Minibinder replacements against archaeal ribosomal protein uL24

A lone histidine, set on a strand among lysines, arginines and methionines, marked the site studied on uL24, an archaeal protein of the large ribosomal subunit. All structures and binding effects described here were predicted by computation, and none should be taken as an experimental finding.

Target sequence: MKSKKPKKQRKSQAKKPLHQRKRLVSAHLSKELMESLKRRSIPVRKGDSVKIMRGSFKGKSGKVVKVDLRKASVYIEKITRKKTDGSEVLVPINASNLLVTALDKSDERRLKGTR

Starting minibinder sequence: SPDAKIDTVFDTYHEIVARGASEDLLRRLDRHFYALVERAEAIAEKGASPERRREGGESHEAFMAVAREILAELDQ

Folding the sequences together gives this model.
Amino acid sequence: MKSKKPKKQRKSQAKKPLHQRKRLVSAHLSKELMESLKRRSIPVRKGDSVKIMRGSFKGKSGKVVKVDLRKASVYIEKITRKKTDGSEVLVPINASNLLVTALDKSDERRLKGTR
Amino acid sequence: SPDAKIDTVFDTYHEIVARGASEDLLRRLDRHFYALVERAEAIAEKGASPERRREGGESHEAFMAVAREILAELDQ
């Protein structure tokens, strides 16, 4: 009998301080990917191609170079701002503002369900 | 502003997700969300026209109508 172990449904969240809730760093999939994968969103990974759908960088696209789970932020190649000392820094973009257009195929585990 | 409509759509979608809407409710919303995305992309590629603006407005209205129904159901 394969048991789907009774999961602690809400209890783990009730035991943690509220200010430490984990954030999901998920973005909507493009229509093509949603239909292909039968999911509407996916946790974003380094190497994914994304399109920025809102904000100052709306309309720009690029590959994800870093994901910050603590800030729920995504850093995208060439999406930068200059500091006053002339250096460039990547701008954190909220994943909720992104549309994933291509997945990085190097991580096969990201799509696995239970067998 | 011209960006206000798309910002409202994204904010409303994320609110519905954050409130724990069921898969059935989200499926109803997705159809309209992606219609909006398609129309925004068509304008970016082919330029705005009276027809494309009208279609965008209709899709925005359809999305917001379904979203309001979903929010009301979540409040029950």
């Amino acid at each position: 009998m394969k048991s789907k172990k009774p999961k602690k449904q809400r209890k783990s969240q009730a035991k943690k301080p509220l200010h430490q809730r984990k954030r999901l760093v998920s973005a909507h999939l493009s229509k093509e990917l949603m239909e292909s994968l039968k999911r509407r969103s996916i946790p974003v990974r380094k190497g994914d191609s994304v399109k920025i759908m809102r904000g100052s960088f709306k309309g720009k696209s690029g590959k994800v170079v870093k994901v910050d789970l603590r800030k729920a932020s995504v850093y995208i190649e060439k999406i930068t701002r200059k500091k006053t000392d002339g250096s460039e820094v990547l701008v954190p973009i909220n994943a909720s503002n992104l549309l994933v257009t291509a997945l990085d195929k190097s991580d096969e585990r990201r799509l696995k369900g239970t067998r | 502003s011209p960006d206000a409509k798309i910002d409202t759509v994204f904010d409303t979608y994320h609110e519905i997700v954050a409130r724990g809407a069921s898969e059935d409710l989200l499926r109803r919303l997705d159809r309209h969300f992606y219609a909006l995305v398609e129309r925004a992309e068509a304008i970016a590629e082919k330029g705005a026209s009276p027809e494309r603006r009208r279609e965008g407005g209709e899709s925005h209205e359809a999305f917001m109508a379904v979203a309001r129904e979903i929010l009301a159901e979540l409040d029950q």

Each variant of the 76-residue helical binder was made from the baseline, meaning the best design up to that point, and compared with it. The first baseline was the starting design, which could not be placed reliably on the target.

D30N, in helix 2 of the binder, was predicted to weaken binding. The replacement kept the size of the side chain but removed its negative charge, a possible disadvantage against a basic surface. Neither design had a dependable pose in which to check that idea, and Asp30 was kept.

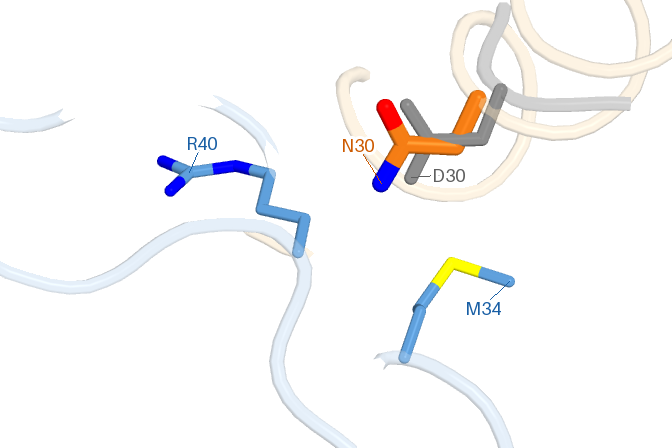
D30N beside target Met34 and Arg40, with the old side chain in gray, the new one in orange and target residues in blue. The close-ups each come from a single predicted structure, whose polar contacts are dashed; some don't hold up in repeat predictions, and the text doesn't count them.

Versus the baseline, the E23D variant was predicted to bind about equally well. This helix 2 replacement shortened the side chain by one carbon and preserved its charge. The binder's placement remained uncertain, so no contacts could be compared, and the baseline stood.

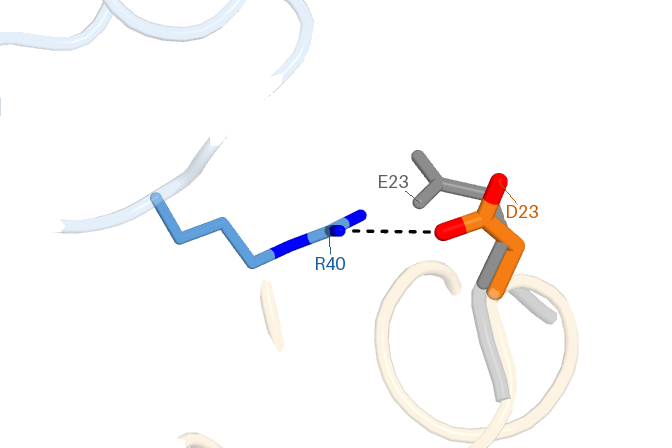
E23D near target Arg40, with the old binder laid onto the new pose.

With D30Q and E38D together in helix 2, affinity was expected to decrease. The first exchanged an acid for a longer amide, and the second shortened an acid. Loss of charge at binder position 30 would fit both this result and D30N, but there was no reliable pose and the two replacements were not separated. Neither was kept.

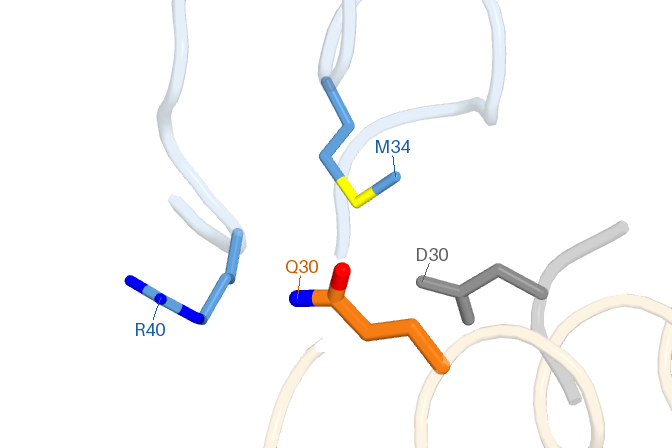
D30Q with target Met34 and Arg40.

When F33N and E41D were made in helix 2, the baseline remained the better predicted binder. An aromatic ring gave way to a small polar amide, and a carboxylate lost some reach. Without a trustworthy complex, the decline could not be traced to a contact or to either replacement alone.

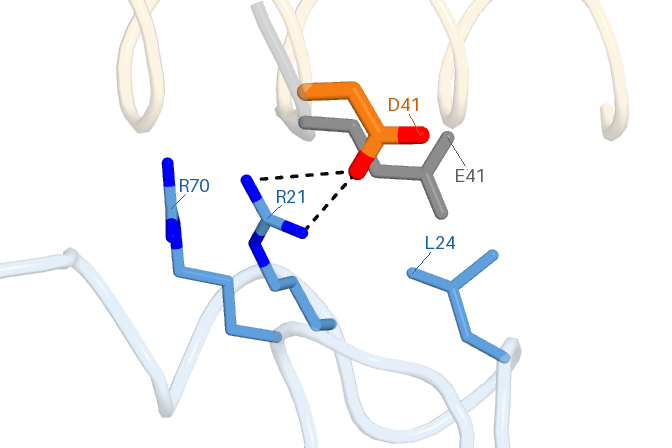
E41D with target Arg21, Leu24 and Arg70, the old binder laid onto the new pose.

Y34I, also in helix 2, was modelled as unfavorable for binding. Isoleucine is hydrophobic but lacks the flat ring and hydroxyl of tyrosine. Neither design settled convincingly on the target, leaving open which feature mattered, and the binder retained Tyr34.

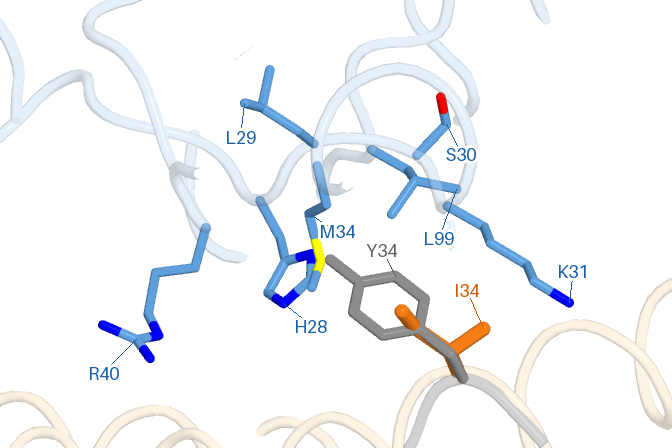
Y34I among target His28, Leu29, Ser30, Lys31 and Met34.

H14D, in helix 1 of the binder, was predicted to strengthen binding greatly. No contacts could be assigned to the old His14, but the variant took up a defined pose in which Asp14 lay against target His28 and hydrogen-bonded to it. A carboxylate is a good acceptor for a histidine NH, and the added negative charge may also have suited the basic surroundings. This variant became the baseline.

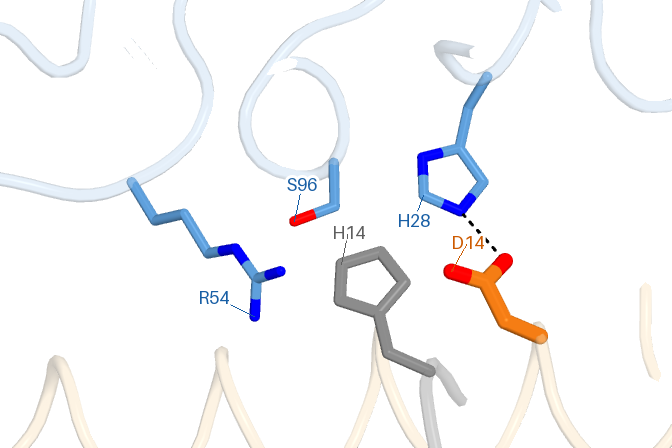
H14D with target His28, Arg54 and Ser96.

Against that baseline, the Y34A variant was predicted to be a far weaker binder. Binder Tyr34 had hydrogen-bonded to the backbone of target Leu29 while resting against target Ser30, Lys31 and Met34. A methyl group can neither form that bond nor cover that surface, which probably explained why the variant no longer docked reliably. Tyrosine stayed.

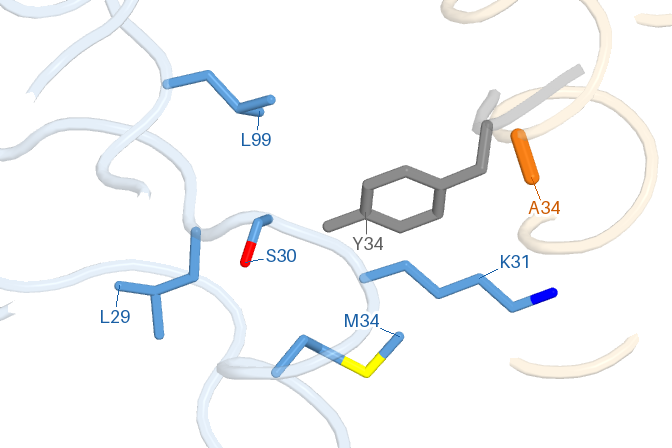
Y34A laid onto the earlier design's pose, near target Leu29, Ser30, Lys31 and Met34.

With F33Q in helix 2, affinity was expected to fall sharply. Binder Phe33 had packed against target His28, the residue also held by binder Asp14. Flexible, polar glutamine presumably made a poor substitute for an aromatic face beside the histidine ring. The pose became uncertain, and the variant was dropped.

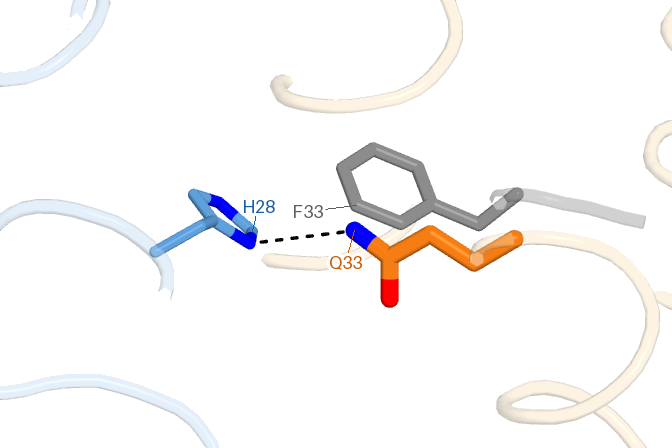
F33Q beside target His28.

When F10Y in helix 1 was combined with L26Q in helix 2, the baseline was by far the better predicted binder. Binder Phe10 had nestled against target His28, Met53 and Arg54, and binder Leu26 against target Arg40. The variant had no dependable placement. A hydroxyl may have been hard to accommodate at position 10, or glutamine may have packed poorly along the arginine, but the pair could not distinguish these explanations.

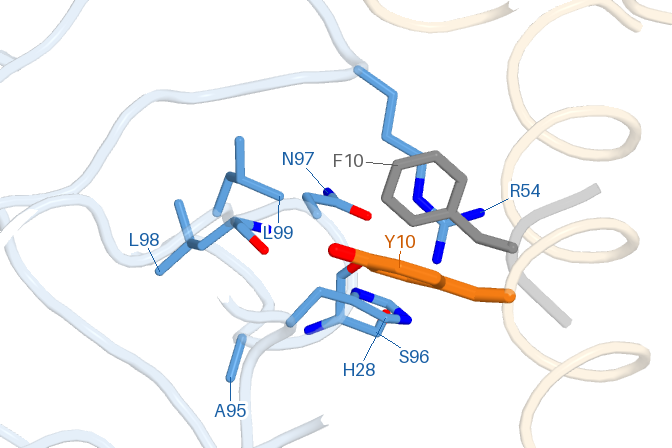
F10Y laid onto the earlier design's pose, with target residues including His28, Arg54, Ser96 and Leu99.

A44F, in helix 2, was computed to be favorable for binding. Binder Ala44 had only grazed target Gly59, whereas Phe44 packed against Met53, Lys58 and Gly59 in the target's loop and adjoining strand. Glycine leaves backbone exposed, and methionine and the lysine stem offer nonpolar surface, so the larger ring plausibly filled available space. Binder Val37 lost its contact with target Met53, but A44F was carried forward alongside H14D.

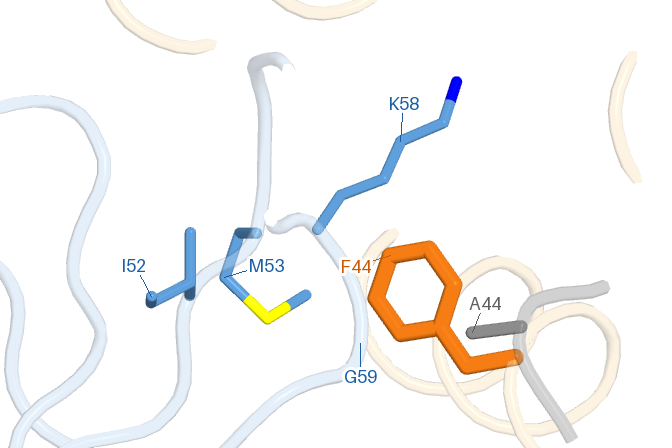
A44F with target Ile52, Met53, Lys58 and Gly59.

F33L in the binder was predicted to weaken binding severely. Unlike Phe33, Leu33 made no lasting contact with target His28 or any other target residue. New packing of binder Asp3 on target Lys58 and a hydrogen bond from binder Tyr13 to target Arg40 did not compensate. Together with F33Q, this suggested that the position needed the reach or flatness of a ring, beyond mere hydrophobicity. Phe33 was retained.

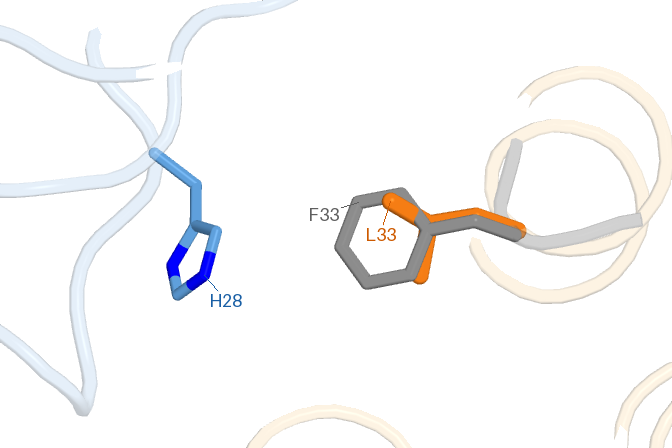
F33L beside target His28.

Versus the baseline, the variant with S59A and A65P was predicted to be a far stronger binder. Both positions lay in helix 3, and neither touched the target consistently before or after. The only contact change was the loss of a backbone hydrogen bond between binder Asp7 and target Arg54, so the contacts did not explain the gain. Alanine favors helices and proline tends to bend or break them, making an indirect effect on the binder's shape conceivable. Both entered the baseline, with neither credited alone.

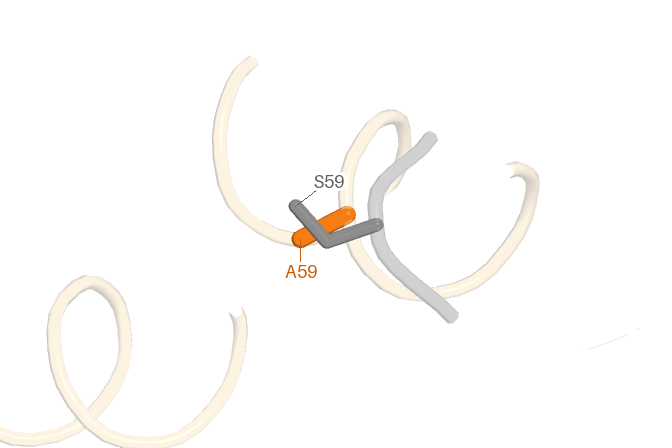
S59A, with no target residue close enough to be drawn.

With F10S in helix 1 and E41W in helix 2, affinity was expected to drop steeply. Binder Ser10 still touched target Arg54 but lost the ring's contacts with target His28 and Met53. Binder Glu41 had packed against target Lys51 and formed a salt bridge with it; Trp41 kept the packing and also reached target Met53 and Gly59, but could not pair with the charge. Either loss might have outweighed the added surface, and both replacements were discarded.

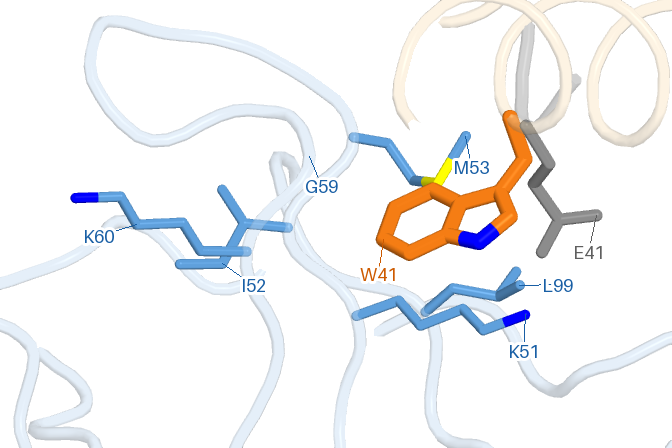
E41W with target Lys51, Ile52, Met53 and Gly59.

When D3E was made in the binder's N-terminal loop, the variant roughly matched the baseline in predicted binding. Both acids formed a salt bridge with target Lys58, suggesting that a loop facing a flexible lysine could accommodate either length. Asp3 stayed.

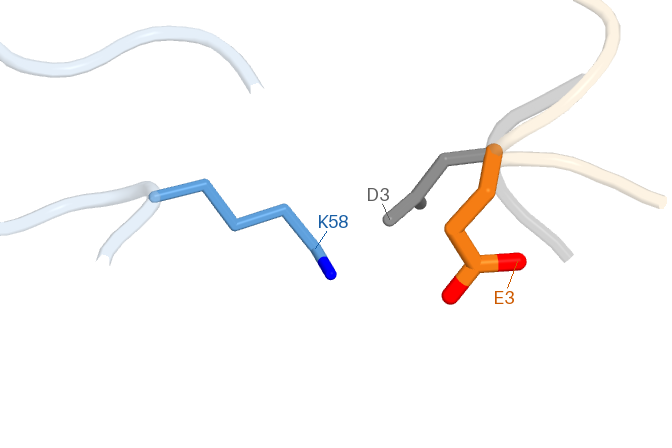
D3E beside target Lys58.

P2E, in the same loop, was modelled as having little effect on binding. Neither proline nor glutamate held a contact with the target, so extra negative charge apparently offered little without a partner. The replacement was not adopted.

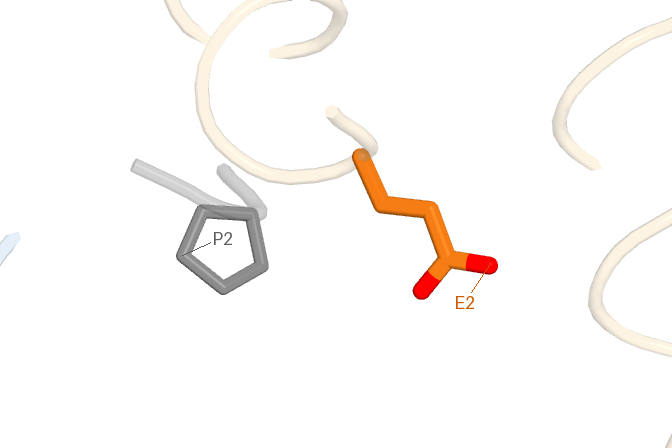
P2E with the old binder laid onto the new pose and no target residue near enough to draw.

I6E and Y34S in the binder were together predicted to weaken binding greatly. Ile6, in helix 1, had only brushed target Met53 and Arg54, while binder Tyr34 had bonded to the target's Leu29 backbone and covered its Ser30, Lys31 and Met34. The variant could not be positioned with confidence and was set aside. Loss of the tyrosine would fit the results for Y34I and Y34A, although I6E might also have contributed.

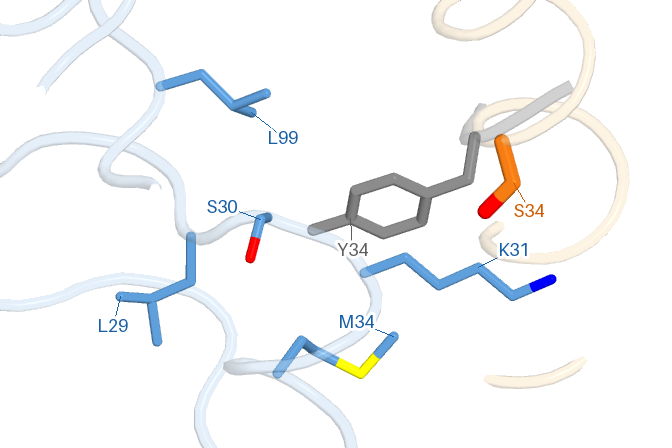
Y34S laid onto the earlier design's pose, near target Leu29, Ser30, Lys31 and Met34.

Compared with the baseline, the Y13Q variant was a far weaker predicted binder. Tyr13, in binder helix 1, had leaned on target His28, whereas Gln13 made only a glancing contact with target Arg40. As at binder position 33, removing an aromatic neighbor of the histidine seemed costly, and the tyrosine was kept.

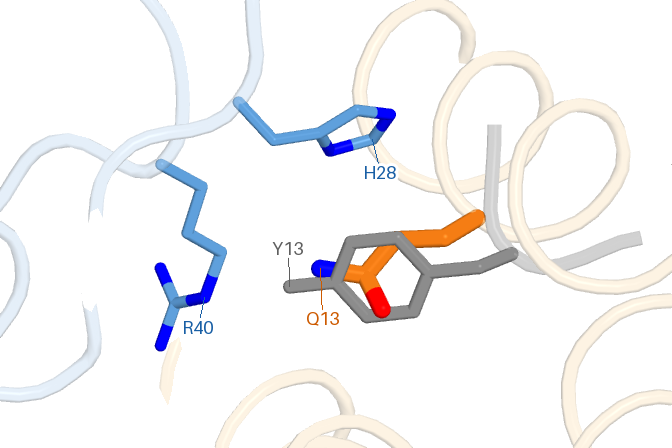
Y13Q with target His28 and Arg40.

With A72E in helix 3, affinity was expected to stay about the same. Neither side chain engaged the target steadily, so the new carboxylate presumably had nothing there to pair with. The baseline was unchanged.

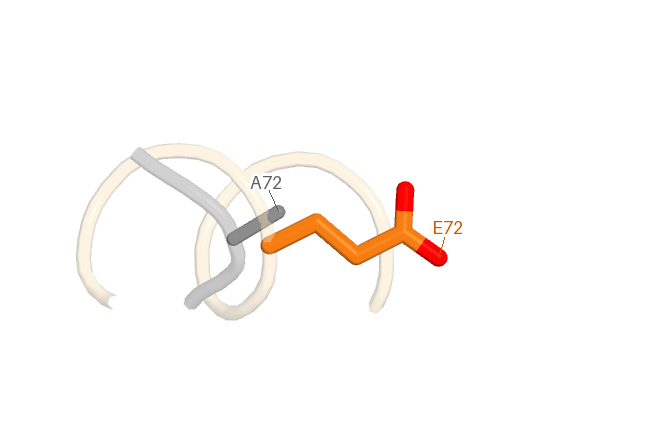
A72E, with no target residue close enough to be drawn.

The best design overall carried H14D, A44F, S59A and A65P. It was predicted to bind far better than the starting design, and its interface was modelled with confidence.

Final sequence: SPDAKIDTVFDTYDEIVARGASEDLLRRLDRHFYALVERAEAIFEKGASPERRREGGEAHEAFMPVAREILAELDQ

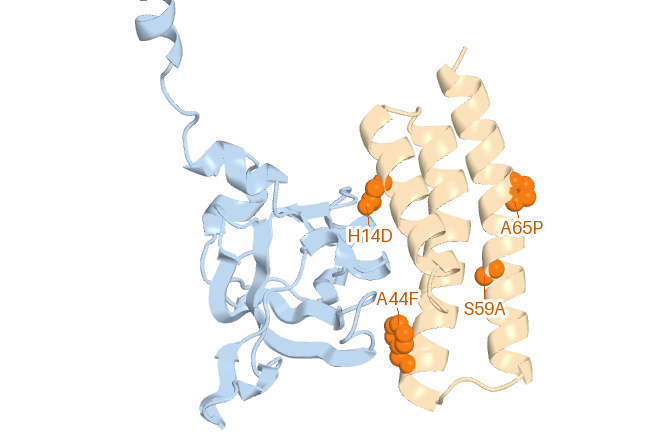
The whole final complex, with the target in pale blue, the binder in pale orange and side chains that differ from the start as orange spheres.

The predictions favored a binder that surrounded target His28 with a short hydrogen-bonding acid, Asp14, and the aromatic rings of Phe10, Tyr13 and Phe33. They also favored binder Tyr34, which reached the target's Leu29 backbone while covering its Ser30, Lys31 and Met34, and a large ring at binder position 44 against target Met53, Lys58 and Gly59.

Around these rings, binder acids met target bases: Asp3 with Lys58, Asp7 and Asp11 with Arg54, Glu23 and Asp30 with Arg40, and Glu41 with Lys51. Binder Leu26 added nonpolar packing on target Arg40. Either acid served at binder position 3, while extra acids at positions 2 and 72 brought no predicted benefit. Binder Ala59 and Pro65 were favored as a pair, for reasons the contacts left unexplained. The predictions argued against neutralizing binder Asp30, against the paired replacements that altered Phe10 or Glu41, and most clearly against trading the rings at positions 13, 33 and 34 for smaller polar or aliphatic side chains.